Substitutions in a nanobody against a sulfur carrier protein

A phenylalanine on one of the target's strands is the landmark of this site, with several of the nanobody's side chains gathered around it. The target is the sulfur carrier subunit of a bacterial molybdopterin synthase. Every structure and binding effect described here is a computational prediction, not a measurement.

Target sequence: MEIRVEFFGIPRQRAGQSAAAISLTAPATLATLLGELGQQFPGLEGECIERGALRPGYLASIDGDRFVSDPSEIIADGNSVLILSAEAGG

Starting nanobody: QVQLQESGGGLVQAGGSLRLSCAAAGRTDGISVMGWFRQAPGKEREFVGTMNLAAGITYYADSVKGRFIISRDNAKNTVYLQMNSLKPEDTAVYYCAAVELNRYMRLLSAYWGQGTQVTVSS

Folding the sequences together gives this model.
Amino acid sequence: MEIRVEFFGIPRQRAGQSAAAISLTAPATLATLLGELGQQFPGLEGECIERGALRPGYLASIDGDRFVSDPSEIIADGNSVLILSAEAGG
Amino acid sequence: QVQLQESGGGLVQAGGSLRLSCAAAGRTDGISVMGWFRQAPGKEREFVGTMNLAAGITYYADSVKGRFIISRDNAKNTVYLQMNSLKPEDTAVYYCAAVELNRYMRLLSAYWGQGTQVTVSS
Repeated sequence: MEIRVEFFGIPRQRAGQSAAAISLTAPATLATLLGELGQQFPGLEGECIERGALRPGYLASIDGDRFVSDPSEIIADGNSVLILSAEAGG
Repeated sequence: QVQLQESGGGLVQAGGSLRLSCAAAGRTDGISVMGWFRQAPGKEREFVGTMNLAAGITYYADSVKGRFIISRDNAKNTVYLQMNSLKPEDTAVYYCAAVELNRYMRLLSAYWGQGTQVTVSS
């Protein structure tokens, strides 16, 4: 399955780019996606992501219709995921 | 509970401007971020921009950066989207969203408005 990911705020700065296409093996969760993002974009690890979970102050929007942060949230093929700062950052 | 009400949509010619408003009512003291999404016919809802309410810092989608400006009322209960240099591609239903965080900066709830139509004719 393929997931389109966009980054805004601190996640964009830490990823070093605005977007990525991420391939995952179904079934997948937000934790699966975040784990892969942390591997491909090490700048996210420690600040935005920690071991497959969003750190406090960060959110995901799935398909522009819900906000989530629970690592167990299901990710489906063709989902568009937005990673953004919910805090002003330092 | 928070209720969001958008207003200010309408029909405008390309190159024109509109200003959308999103008024938040109810228990708003936990709202940390407010922002705008839009959905064009036949497309998924897409991100337009957000504002962190404490610091006033804004983030925008690349497609609108430099043309759209998010601002707020001093009372922090109303957020605006000033849309300048409008293009036919900006035609969509615009939704306001608000995100409530707990004191540990984790998601408690998200709220959505009913949407307001913006139509940009060429």

Numbering runs sequentially along each chain, without an antibody scheme. Each mutant carries one substitution in the binder and is compared with the parent sequence, meaning the best design so far.

1. Q: I'm curious: does Y to N at position 59 leave the target bound more firmly? A: No, about as firmly, by prediction. In CDR2, the tyrosine rests against the target's G9. Asparagine hydrogen-bonds to that glycine's backbone and touches the target's F8, perhaps making up for the lost ring.

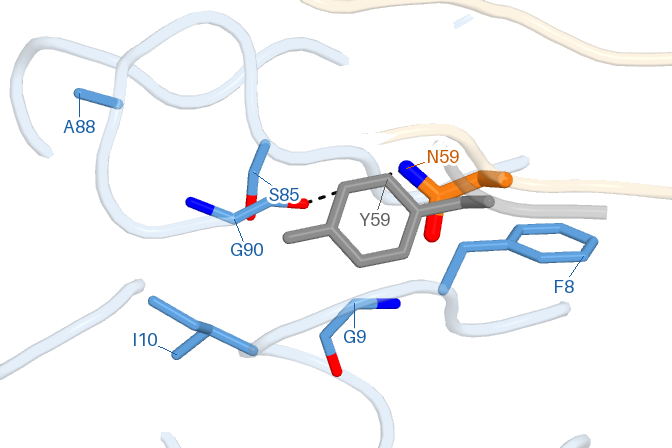
Y to N at position 59 near target F8 and G9, with the old side chain gray, the new one orange and target residues blue. In every panel, a dashed line is a polar contact in that particular model; the description keeps to bonds found in a majority of the models.

2. Q: Does L to E at position 107 improve recognition of the target? A: No, predicted recognition worsens. This CDR3 leucine lies against the target's L59, F67 and V68, a hydrophobic patch. The mutant cannot be placed reliably, probably because a carboxylate would give up water there without finding a partner.

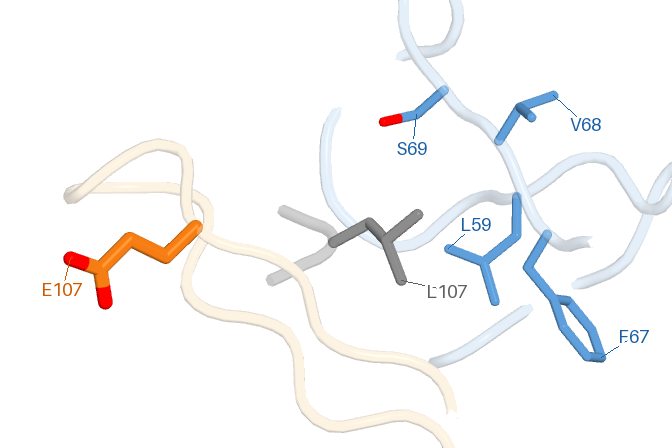
L to E at position 107, overlaid on the parent's pose, with target L59, F67 and V68.

3. Q: Is L to K at position 101 something I'd regret ordering? A: Probably; predicted binding gets worse. The CDR3 leucine only grazes the target's L59 and A86, yet lysine leaves the binding pose uncertain. Even the edge of this nonpolar surface may be a poor place for a charge.

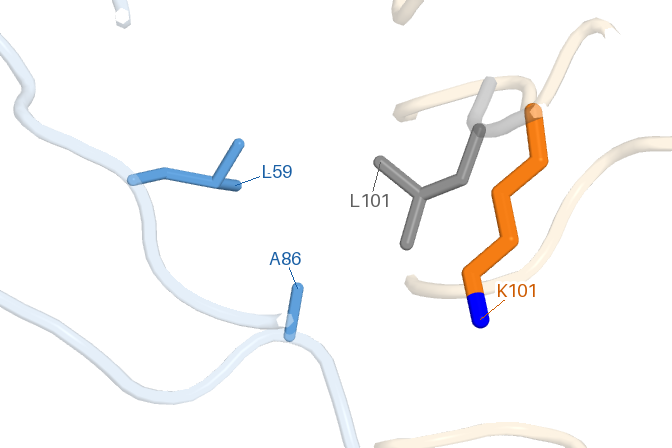
L to K at position 101, overlaid on the parent's pose, with target L59 and A86.

4. Q: With L to F at position 101, does the binder become less sticky toward the target? A: No, it is modelled as about equally sticky. The ring makes fuller contact with the target's L59 and A86 and reaches G57. The position seems to accept hydrophobic bulk without rewarding it.

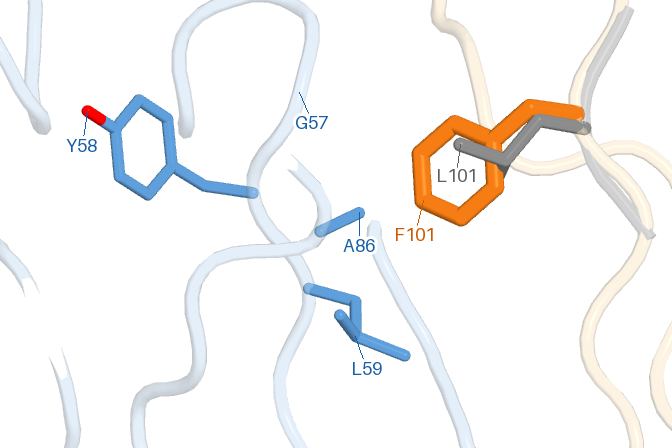
L to F at position 101, with target G57, L59 and A86.

5. Q: Does R to Y at position 106 raise binding? A: It doesn't; it lowers predicted binding sharply. The CDR3 arginine leans on the target's P56, and with tyrosine no dependable pose emerges. Aromatic rings often pair well with proline, so this contact alone does not explain the loss.

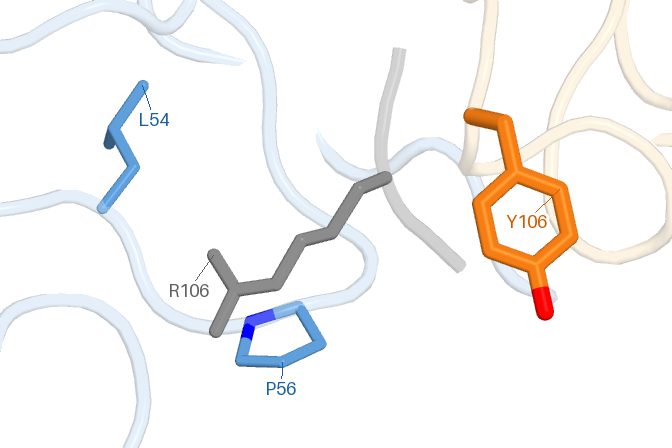
R to Y at position 106, overlaid on the parent's pose, with target L54 and P56.

6. Q: Does A to S at position 110 leave the target held more firmly than the parent sequence does? A: Yes, more firmly, in the prediction. Both side chains sit against the target's F67 from CDR3, so the contacts offer no explanation. The hydroxyl might help steady the loop. S110 is carried forward.

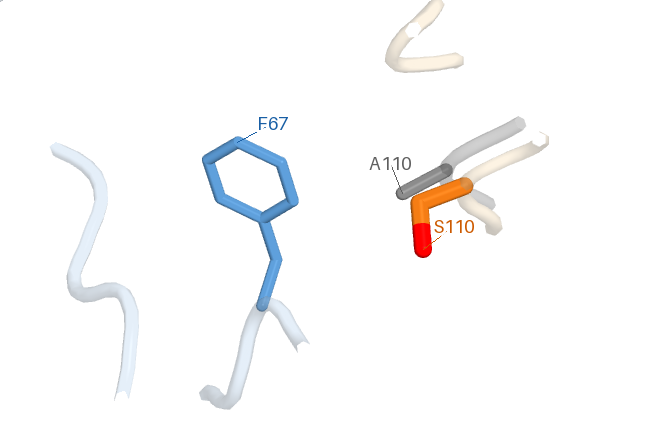
A to S at position 110, with target F67.

7. Q: Does Y to R at position 59 confer better recognition? A: No, computed recognition worsens. In the current parent, tyrosine touches the target's G9 and S85 and hydrogen-bonds to E87. Arginine trades these for a hydrogen bond to the backbone of the target's G90. The binder's N52 also loses its bond to the E87 backbone, though it joins the binder's A55 and I57 against the target's A88. The rearranged CDR2 apparently fits less well.

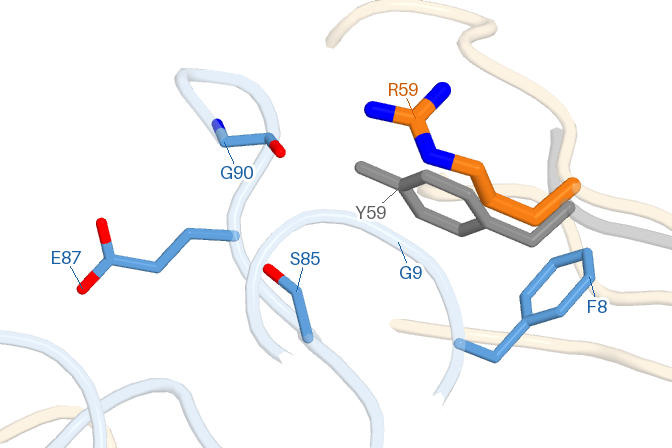
Y to R at position 59, with target G9, S85, E87 and G90.

8. Q: Would I regret ordering V to D at position 99? A: Probably; predicted binding gets much worse. This CDR3 valine nestles against the target's L59 and F67, and the aspartate mutant finds no trustworthy pose. Burying a charge against those greasy side chains is the likely cost.

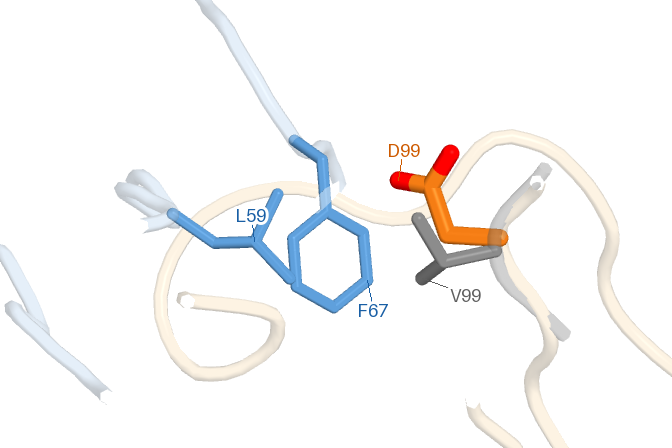
V to D at position 99, overlaid on the parent's pose, with target L59 and F67.

9. Q: Does M to G at position 105 make the binder less sticky? A: No, about equally sticky, as modelled. The CDR3 methionine touches the target's P56, G57 and E87, but glycine keeps only the backbone-to-backbone hydrogen bond with G57. Elsewhere, the binder's I57 and L101 meet the target's A88 and E87, respectively. The binder's N52 loses its bond to the E87 backbone, and its K65 nears the target's like-charged R12. The backbone at 105 may matter more than the side chain.

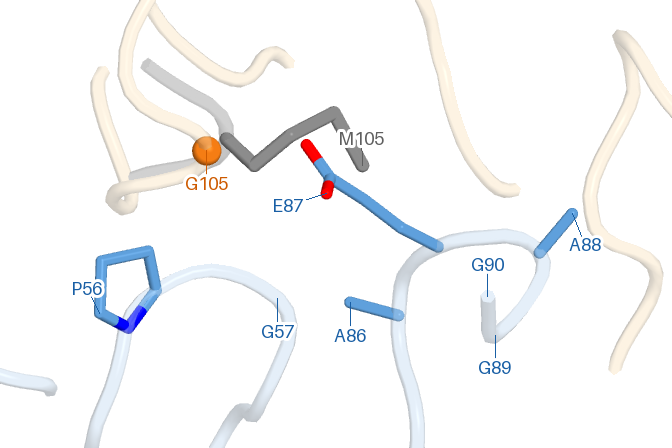
M to G at position 105, with target P56, G57 and E87.

10. Q: Can you say whether L to V at position 107 raises binding? A: It doesn't; predicted binding is essentially flat. Valine keeps leucine's contacts with the target's L59, F67, V68 and S69, and its backbone hydrogen-bonds to S69. The binder's N52 and I57 gain contacts around the target's S85 to A88, while its V99 loses the target's L59. A smaller hydrophobic residue seems sufficient.

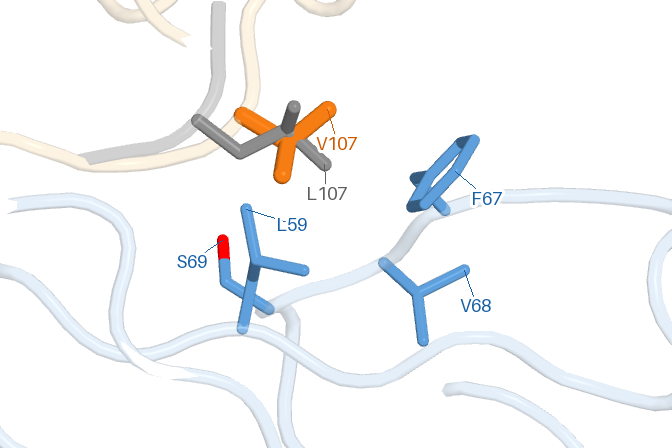
L to V at position 107, with target L59, F67, V68 and S69.

11. Q: I wonder, does S to T at position 110 give a firmer hold on the target? A: No, the predicted hold is weaker. Threonine touches the target's F67 just as serine does, so the contacts leave the cause open. Its extra methyl group may crowd the spot or strain the loop.

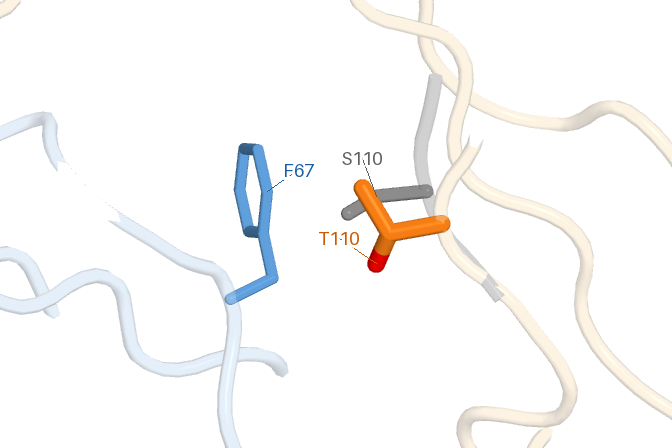
S to T at position 110, with target F67.

12. Q: Does R to W at position 106 improve recognition? A: No, predicted recognition worsens greatly. Arginine rests on the target's P56, whereas tryptophan, like tyrosine, leaves the pose unresolved. Neither ring appears to supply what the long, charged side chain does.

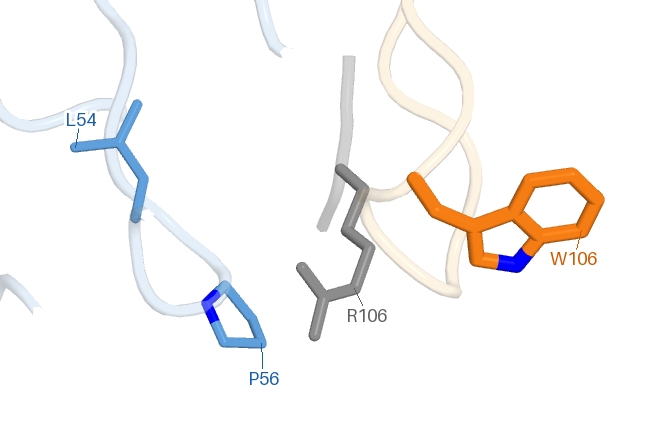
R to W at position 106, overlaid on the parent's pose, with target L54 and P56.

13. Q: Is L to K at position 107 an order I'd regret? A: Probably; computed binding is far worse. Leucine covers the target's L59, F67, V68 and S69, and lysine yields no credible placement. With glutamate also unfavorable and valine tolerated, this patch seems to reject charge of either sign.

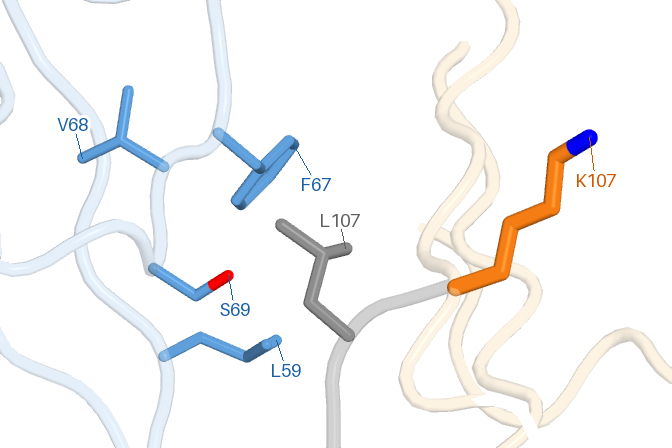
L to K at position 107, overlaid on the parent's pose, with target L59, F67, V68 and S69.

14. Q: With N to I at position 52, does the binder become less sticky? A: No, it is predicted to become much stickier. The CDR2 asparagine touches the target's E87 and hydrogen-bonds to the backbone of A86 and E87. Isoleucine gives up those bonds and lies along S85, A86 and E87, while the binder's I57 gains the target's A88. Close nonpolar packing may be worth more here than hydrogen bonds that water could also provide. I52 joins S110 in the parent sequence.

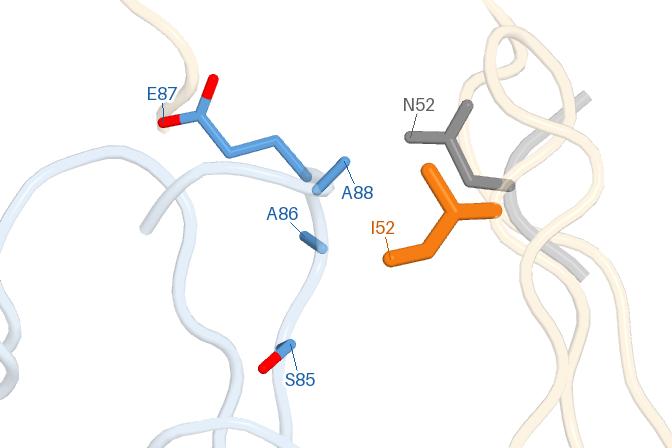
N to I at position 52, with target S85, A86, E87 and A88.

15. Q: Does I to M at position 52 raise binding? A: It doesn't; it lowers predicted binding. Methionine keeps the target's S85, A86 and E87 and adds A88, so wider contact is not enough. Isoleucine's stiffer, branched shape may fit better and lose less freedom on binding.

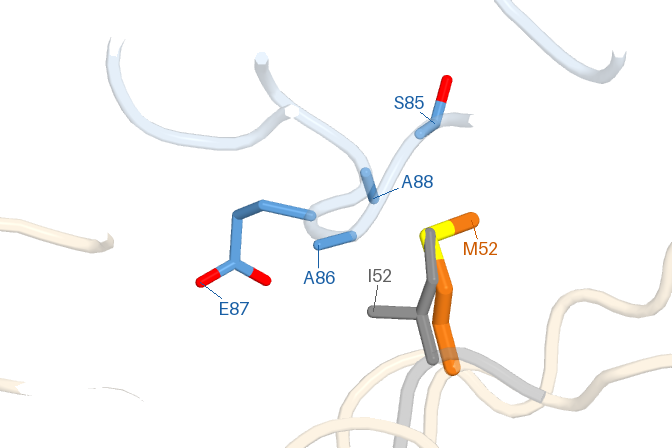
I to M at position 52, with target S85, A86, E87 and A88.

16. Q: Does R to L at position 106 leave the target bound more firmly? A: No, far less firmly, by prediction. Leucine still touches the target's P56, and its backbone hydrogen-bonds to the target's S69. However, the binder's M105 loses P56, E87 and its backbone bond to G57. The binder's R103 picks up P56 and a salt bridge to E87, and its L108 meets the target's F67. Given all three replacements, arginine may be holding CDR3 in a favorable shape.

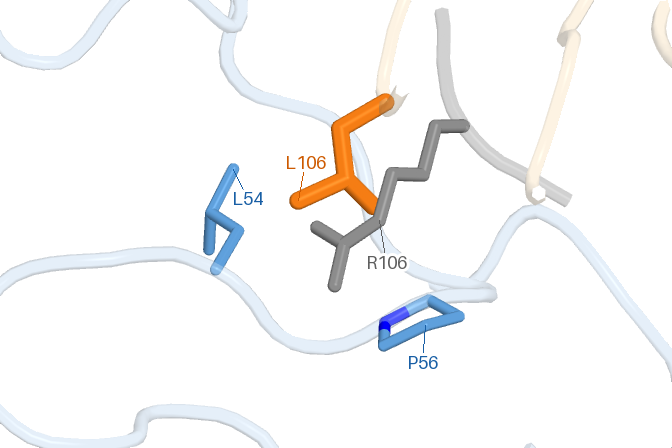
R to L at position 106, with target L54 and P56.

17. Q: Does Y to F at position 59 confer improved recognition? A: No; predicted recognition is about the same. Phenylalanine retains tyrosine's contacts with the target's G9 and S85 and adds F8. The hydroxyl looks dispensable in this parent.

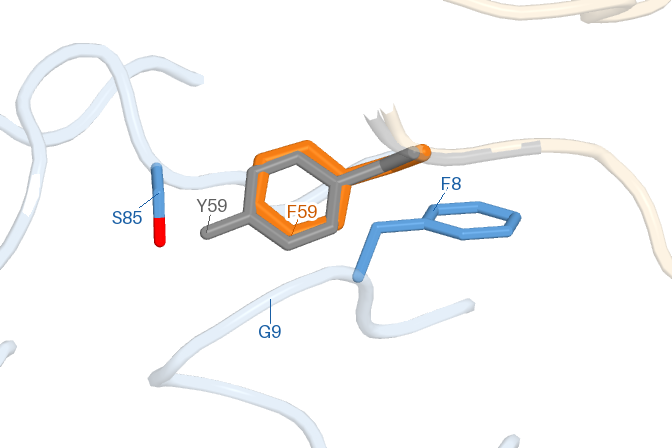
Y to F at position 59, with target F8, G9 and S85.

18. Q: Would I regret ordering Y to M at position 104? A: Probably; modelled binding gets much worse. This CDR3 tyrosine merely brushes the target's P56, and methionine makes no lasting contact. The binder's M105 again loses P56, E87 and its backbone bond to G57, while its L108 moves against the target's F67. The tyrosine probably supports the loop's shape.

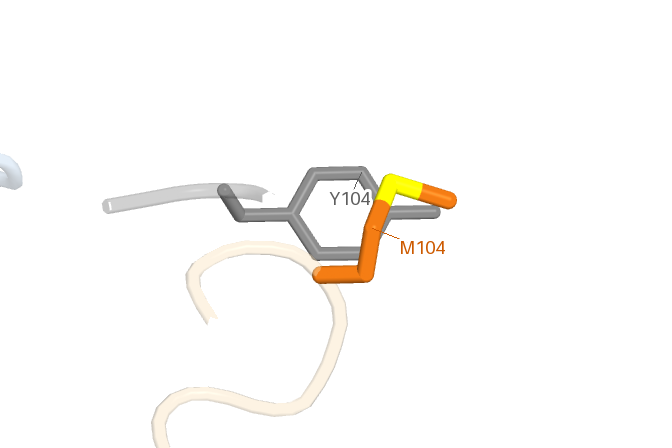
Y to M at position 104, with no target residue near enough to draw.

19. Q: With V to W at position 33, does the binder become less sticky? A: No, it is predicted to become stickier. The CDR1 valine touches only the target's A86. Tryptophan also reaches the target's L59 and F67 and hydrogen-bonds to the S85 backbone, plausibly filling spare room with a ring that can both pack and donate a hydrogen bond. Elsewhere, the binder's E44 gains a salt bridge to the target's R4, and its Y59 gains the target's F8 and L84. W33 is kept.

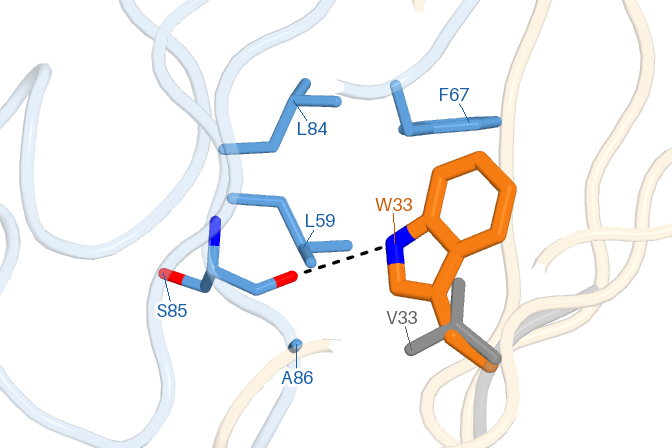
V to W at position 33, with target L59, F67, S85 and A86.

The best design combines A to S at position 110, N to I at position 52 and V to W at position 33. Its predicted binding is far better than the start's, and its interface is modelled with confidence.

Final nanobody: QVQLQESGGGLVQAGGSLRLSCAAAGRTDGISWMGWFRQAPGKEREFVGTMILAAGITYYADSVKGRFIISRDNAKNTVYLQMNSLKPEDTAVYYCAAVELNRYMRLLSSYWGQGTQVTVSS

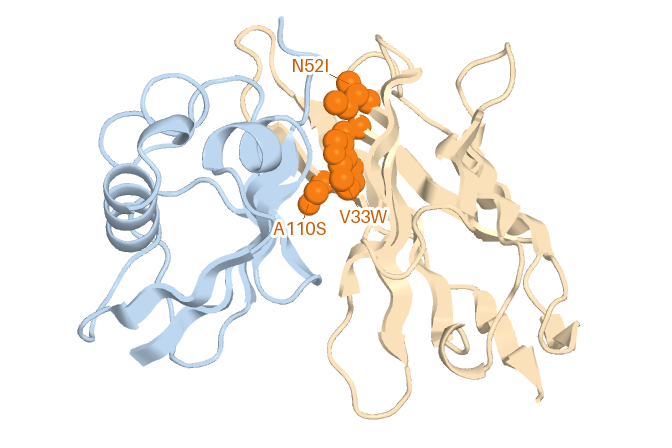
The whole final complex, with the target pale blue, the binder pale orange and the side chains that differ from the start as orange spheres.

What does this target want from a binder? The predictions favor hydrophobic cover over its L59 and F67, supplied by the binder's W33, V99 and leucine or valine at 107. Beside F67, binder position 110 does best with serine. Along the target's S85 to E87, position 52 favors branched, nonpolar isoleucine. The framework completes the interface, though it goes untested: the binder's F37, F47 and W112 together cover the target's F8, F67 and L82, while its E44 and D62 pair with the target's R4 and R12.

The predictions also favor keeping the binder's Y104 and R106, which seem to preserve the backbone bond from position 105 to the target's G57. There is latitude at binder positions 59 (tyrosine, phenylalanine or asparagine), 101 (leucine or phenylalanine) and 105 (methionine or glycine). The substitutions they advise against are aspartate at 99, lysine at 101, either charge at 107, arginine at 59, methionine at 52 and threonine at 110.